Student: A tryptophan sits in a loop at this site on a cyclophilin-like domain-containing protein from Sutterellaceae, and the binder facing it is an antibody Fv.

The target sequence is: MTVGEKSYAVELLENDAARDLMRRLPLEVTFENFGAVERIAYLKKALNLGSAPRETTPAAGDLTYYIPWGNLAVFTGPFRHSPDLVPLGKLSEEALEAVRKSGNTPVHFAVKP

The starting heavy and light chains are: VH: EVQLQQSGAELVKPGASVKLSCTASGFSVSRFLMHWVKQRPEQGLEWIGRINLITDLLKYDPKFQGKATITADTSSNSAYLQLSSLTSEDTAVYYCSRESYRTSQDYWGQGTLVTVSA VL: DIQMTQSPSSLSASLGGKVTITCKASQDISYKLAWYQHKPGKGPRLLIHYASDLQPGIPSRFSGSGSGRDYSFSISNLEPEDIATYYCLQTLKGETFGGGTKLEIK

Predicted complex (target, then binder):
């Protein structure tokens, strides 16, 4: 994950939805605020979920996919259990802080060389 | 100001098709989920389906598969409902609505009456 | 498909009183439930989403609760403007309205 000229690690889970996201890299998205604890970015095409879990209880640093709207959601704090939220991975503390501060700056996701 | 303006009443014959429109102001239809809902006379509300232009998500209630076609047009900022092979069971008021993120349908049009009569 | 059973189908109550309407889902919907007010000649009005979250601008005399398959909606301190038909809506898998409850004030 790259914001401006700085790069940060994001660790993806081993599930079908996370693998489908990986296959789409490199990917550029712009996050926007929703509520107090979500940074959201829309995908152009819905993820292929396969056998991935469709629910989770998010915590700070979680990277997720919200099924009804087809967006990535990065949680900056805890959130209630969601029966339509797919866990994808986890941001490092530095990556999370970068997303908190990125505003509307484009965020670039790529496979780490 | 968020507003949904629906097209006017329709009087149509059995077997025909009709296309209803719902024009948004105050927001872009490409940024929200747009829904259609049916209410027959003296009956409750029935969800028809929804469309999301961003993520290629289109979903119908099974009862309306083959009857209803939902489309949207970013250039006119409008959603559309086409009803085919009309029968008397299709006589109803049809509502469009907007769904906000993590909420439910929070803004609604005024409704369009479709009357199917021989 | 998820079915919604709403009870009662009609109610009559006094001004200043309290009413309660229930919805039961055919399966666990994990709080994915909304409540709507519908008056003739107007589009429905969203009152509550996520079982208990009150929409901005909706008076606190409206409330919702429940979990799993069983959900309730209440109006306290009834006012004449509350004359309407009320619907629940499940939003977990597609969407399904309850059958509605007509509220009259005597």

How does the antibody meet that tryptophan?

Tutor: With each chain numbered sequentially, it is target W69, contacted by heavy-chain F32, L33, N52, E99 and Y101. The light chain lies along the target loop from R80 to D84. All structures and outcomes here come from computation, with nothing measured. Each variant is compared with the parent sequence, meaning the best design so far.

Student: Would you keep the light-chain D53T variant or drop it?

Tutor: Either way; predicted binding hardly shifts, so the parent sequence stays. D53, in CDR-L2, forms a salt bridge with target R80, whereas threonine makes no stable contact. Light-chain Y50 gains a hydrogen bond to R80, which may compensate, although R80 also ends up near the like charge of heavy-chain R102.

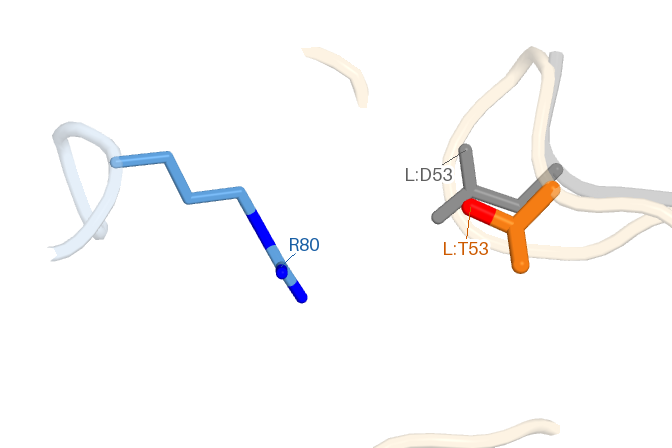
Light-chain D53T beside target R80, with the old side chain gray, the new one orange and target residues blue. Here and below, any dashes link polar atoms that lie close in one sampled model; the text goes by what most predictions agree on, which may be fewer bonds.

Student: Is heavy-chain Y101I expected to be affinity-enhancing or affinity-reducing?

Tutor: Expected to be strongly reducing. Y101, in CDR-H3, nestles against target F34, I40, Y66, W69 and N71, and hydrogen-bonds to E38 and N71. With isoleucine, the complex cannot be modelled reliably. A shorter, branched hydrocarbon presumably replaces neither the flat ring nor the polar tip.

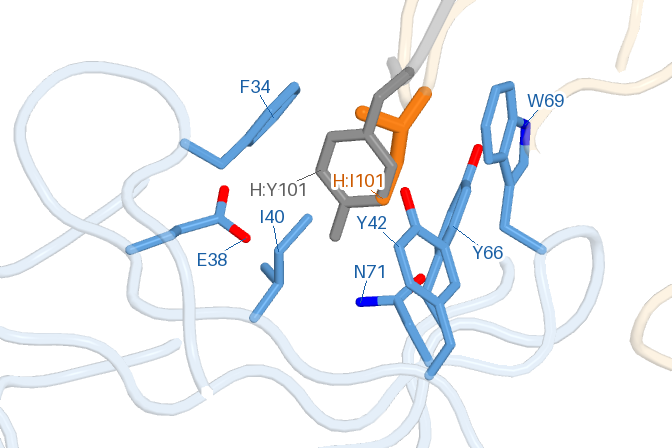
Heavy-chain Y101I among target F34, E38, I40, Y66, W69 and N71.

Student: How would you classify the effect of light-chain D53F on interface affinity: enhancing, neutral or detrimental?

Tutor: Predicted to be severely detrimental. Phenylalanine rests against target R80 in place of the salt bridge. Threonine gives up that bridge at no clear cost, so the bulky, nonpolar ring is the likelier problem, though the contacts don't show why.

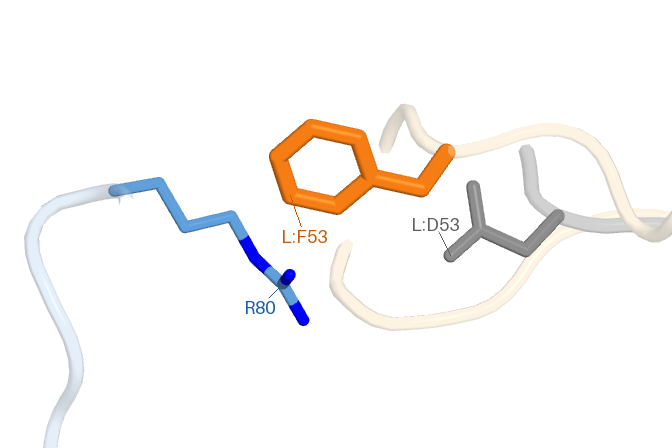
Light-chain D53F next to target R80.

Student: Would you keep heavy-chain Y101H or drop it?

Tutor: Drop it; predicted binding suffers badly, and no dependable binding mode emerges. Histidine is aromatic and can hydrogen-bond, but it is smaller than tyrosine. It probably cannot both fill the space by target F34, I40 and Y66 and reach E38 and N71.

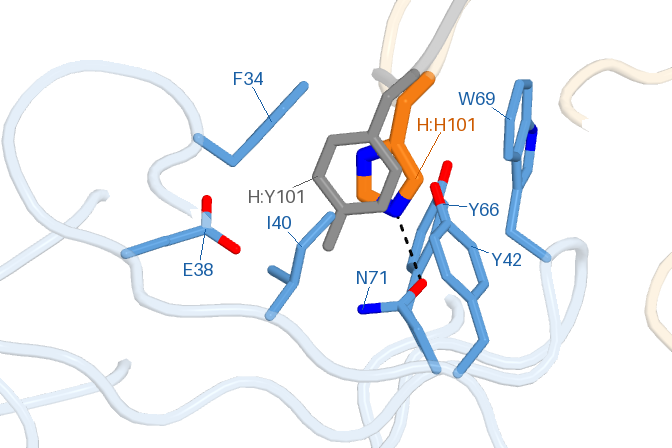
Heavy-chain Y101H with target F34, E38, I40, Y66, W69 and N71.

Student: Should we expect light-chain Y50W to enhance or reduce affinity?

Tutor: Expected to do neither, so the parent sequence is unchanged. Y50, in CDR-L2, leans on target R80 and hydrogen-bonds to the H81 backbone. Tryptophan holds on to R80, loses the hydrogen bond and reaches P83. The extra contact plausibly balances the loss.

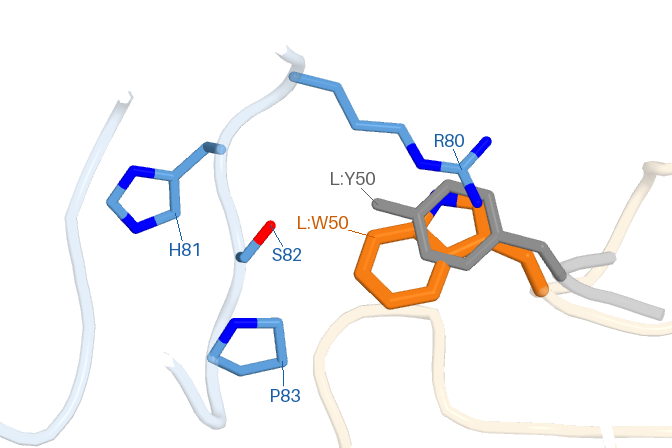
Light-chain Y50W along target R80, H81, S82 and P83.

Student: How would you classify light-chain D53Q?

Tutor: Neutral in the prediction, and not carried forward. Glutamine only grazes target R80, which again lies close to heavy-chain R102. No new Y50 hydrogen bond appears this time, which suggests the salt bridge contributes little overall.

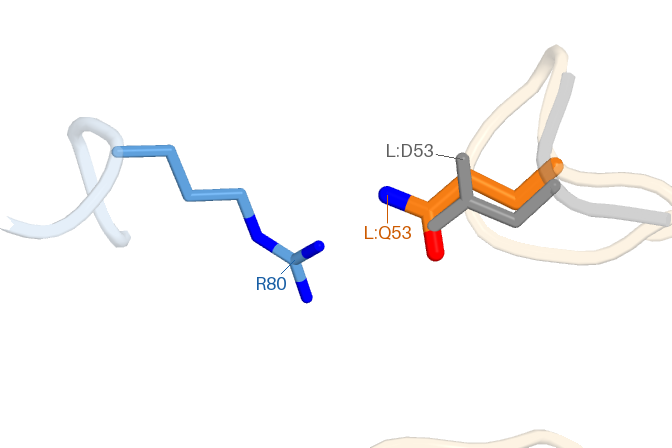
Light-chain D53Q near target R80.

Student: Keep or drop heavy-chain E99W?

Tutor: Drop it; modelled binding falls sharply. E99, in CDR-H3, hydrogen-bonds to target W69, and the variant has no trustworthy pose. Tryptophan removes a hydrogen-bond acceptor and adds considerable bulk, either of which could unsettle the fit around W69.

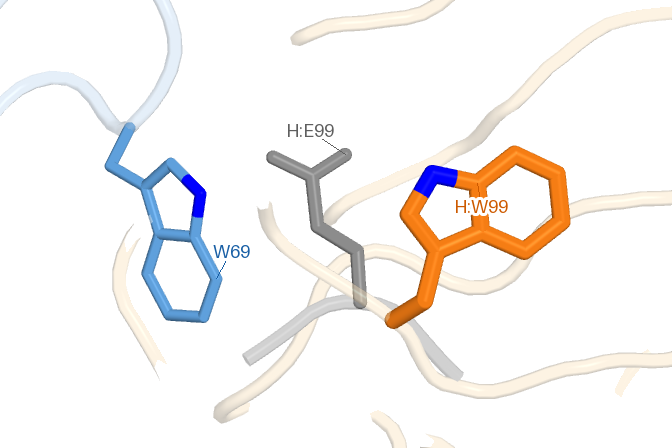
Heavy-chain E99W by target W69, with the variant laid onto the parent sequence's pose.

Student: Is heavy-chain E99K expected to raise or lower affinity?

Tutor: Expected to lower it greatly, again leaving the antibody's placement uncertain. Lysine is slimmer than tryptophan, but it reverses the charge and cannot accept a hydrogen bond from target W69 either. Together these mutations suggest that glutamate's acidic group matters, whether for that bond or for the shape of CDR-H3.

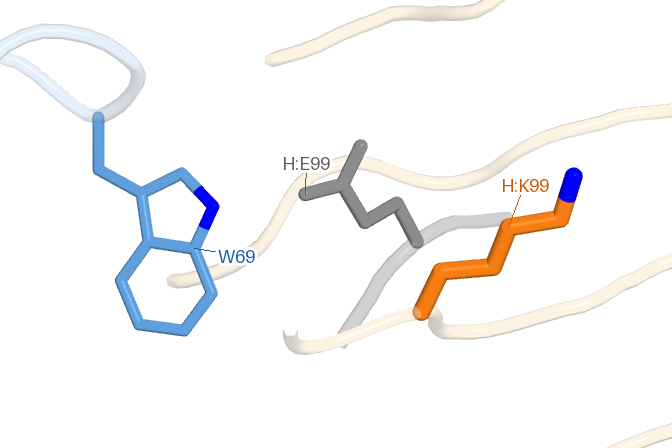
Heavy-chain E99K by target W69.

Student: Where does heavy-chain Y101F fall: enhancing, neutral or detrimental?

Tutor: Highly detrimental, by prediction, with no convincing model of the complex. Phenylalanine keeps the ring and lacks only the hydroxyl, which points to tyrosine's hydrogen bonding with target E38 and N71. Alongside isoleucine and histidine, it suggests that this pocket needs a polar group held at just tyrosine's reach.

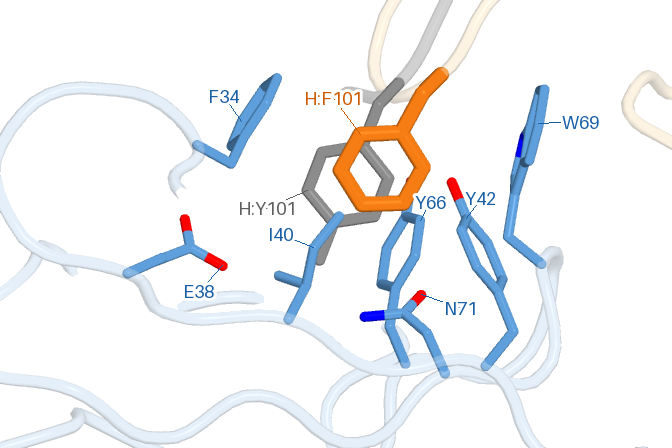
Heavy-chain Y101F amid target F34, E38, I40, Y66, W69 and N71.

Student: Would you keep the heavy-chain R102Y variant?

Tutor: Drop it; predicted binding suffers, though less than with the Y101 mutations. R102, in CDR-H3, lies against target F34, E38, Y66 and F79 and forms a salt bridge with E38. Tyrosine touches the same residues but offers E38 only a neutral hydrogen bond, so the missing charge is the likely cost.

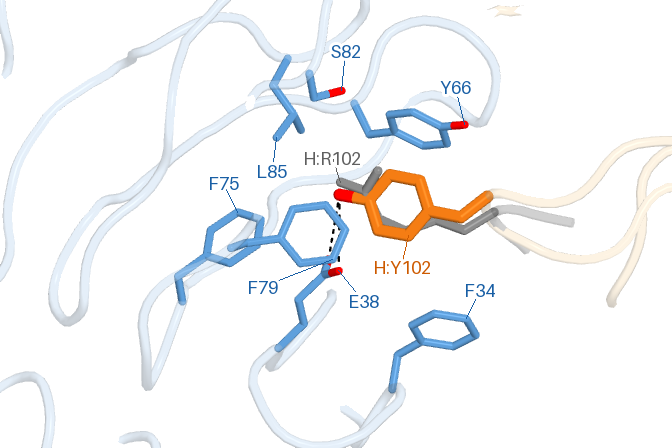
Heavy-chain R102Y with target F34, E38, Y66 and F79.

Student: Is heavy-chain I54L expected to be enhancing or reducing?

Tutor: Expected to be enhancing, and it becomes the parent sequence. I54, in CDR-H2, contacts target Y42, while leucine touches both Y42 and W69. The two side chains are equal in size and similarly hydrophobic, but leucine branches farther from the backbone, which seems to suit these aromatic neighbours.

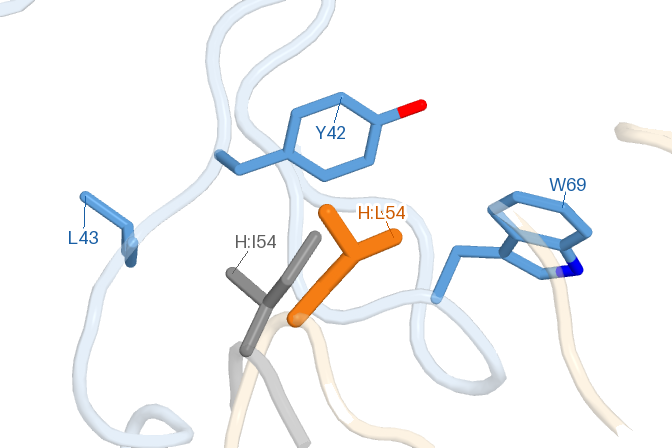
Heavy-chain I54L near target Y42, L43 and W69.

Student: How would you classify heavy-chain N52L, added to that?

Tutor: Predicted to be enhancing, so the parent sequence now carries both leucines. With I54L in place, N52 of CDR-H2 hydrogen-bonds to the backbone of target P68. Leucine trades that bond for nonpolar contact with W69. Heavy-chain T55 gains contact with Y42 and W69, and L57 with W69, while L54 loses its hold on W69. The benefit may come from the whole loop settling around the tryptophan.

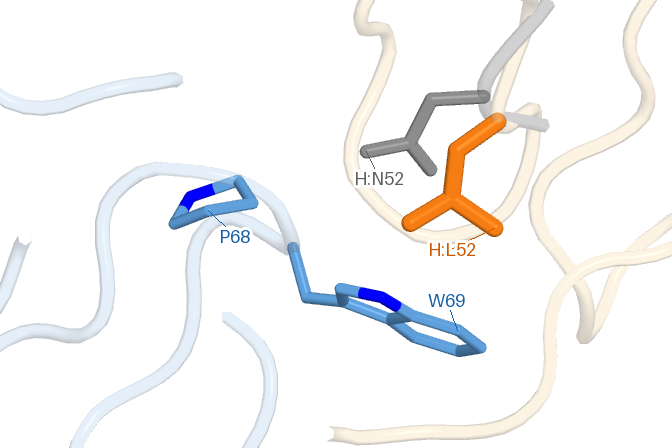
Heavy-chain N52L beside target P68 and W69.

Student: Would you keep or drop light-chain K32R?

Tutor: Drop it; computed binding is far weaker. K32, in CDR-L1, touches target P83 and forms a salt bridge with D84. Arginine retains both, adding a salt bridge to target E55 and a hydrogen bond to the target R54 backbone. Elsewhere, heavy-chain R102 gains a backbone hydrogen bond with Y66 but loses its packing against F34 and E38, and light-chain Y50 gains contact with P83 as S30 loses it. The larger side chain may shift the antibody, buying new bonds at the expense of the CDR-H3 fit.

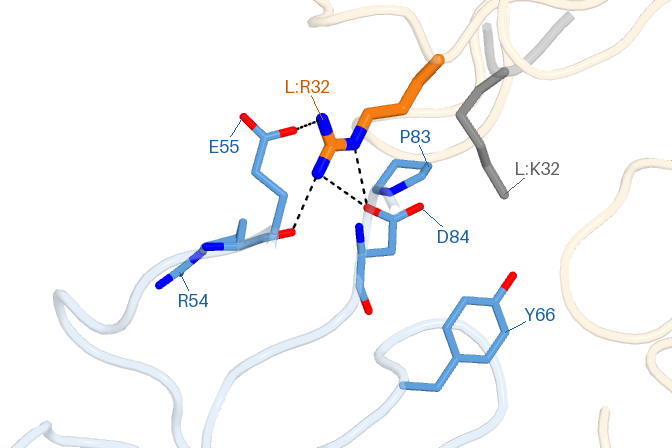
Light-chain K32R with target R54, E55, Y66, P83 and D84.

Student: Is light-chain S30T expected to strengthen or weaken binding?

Tutor: Expected to do neither, so serine stays. Both residues sit against target P83 from CDR-L1, and threonine's extra methyl group finds no new partner.

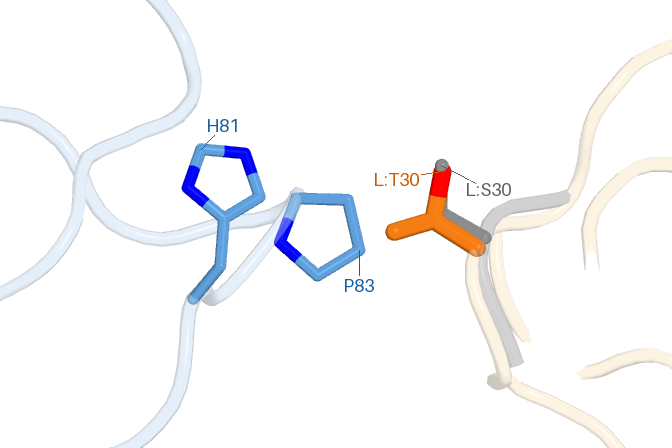
Light-chain S30T near target H81 and P83.

Student: Is light-chain D53N enhancing, neutral or detrimental?

Tutor: Neutral, as modelled, and the parent sequence stands. Asparagine keeps aspartate's shape without its charge, and the salt bridge to target R80 gives way to no lasting contact. As with threonine, light-chain Y50 hydrogen-bonds to R80, which lies near heavy-chain R102. Polar side chains of modest size appear interchangeable here.

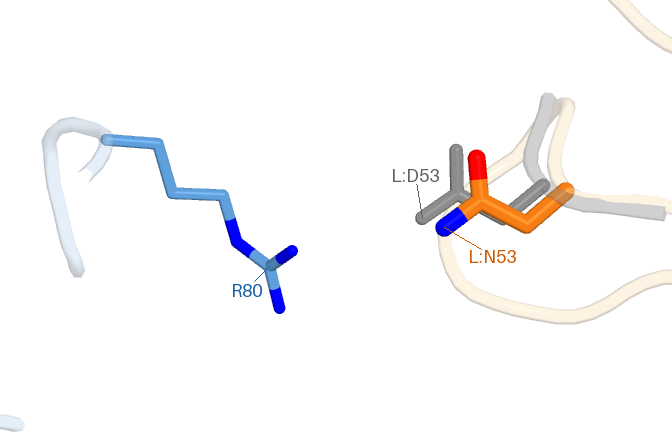
Light-chain D53N beside target R80.

Student: Which design comes out best overall?

Tutor: The one carrying heavy-chain I54L and N52L. It is predicted to bind far better than the starting antibody, though confidence in its modelled interface is only moderate.

Its sequences are: VH: EVQLQQSGAELVKPGASVKLSCTASGFSVSRFLMHWVKQRPEQGLEWIGRILLLTDLLKYDPKFQGKATITADTSSNSAYLQLSSLTSEDTAVYYCSRESYRTSQDYWGQGTLVTVSA VL: DIQMTQSPSSLSASLGGKVTITCKASQDISYKLAWYQHKPGKGPRLLIHYASDLQPGIPSRFSGSGSGRDYSFSISNLEPEDIATYYCLQTLKGETFGGGTKLEIK

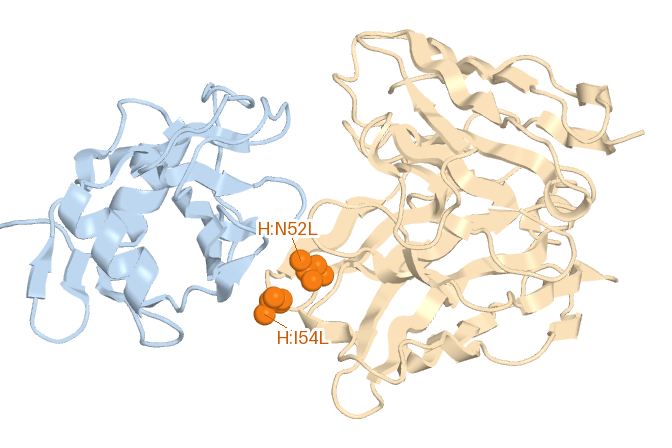
The whole final complex, with the target pale blue, the binder pale orange and side chains that differ from the start as orange spheres.

Student: What does this target want from a binder?

Tutor: The predictions favor hydrophobic cover for target W69 and Y42, with leucines at heavy-chain 52 and 54. They favor tyrosine at heavy-chain 101, with its ring against the nonpolar patch and its hydrogen bonds to E38 and N71, and arginine at 102 to pair with E38. Glutamate is preferred at heavy-chain 99, although its bond to W69 is not evident in the final model.

On the light chain, lysine at 32 suits target P83 and D84. Other positions are more forgiving: serine or threonine at 30, tyrosine or tryptophan at 50, and aspartate or a modest polar residue at 53.

The predictions argue against replacing heavy-chain Y101, even with phenylalanine, removing the charge of R102, or putting tryptophan or lysine at 99. They also disfavor phenylalanine at light-chain 53, and arginine at light-chain 32 despite the extra bonds it makes.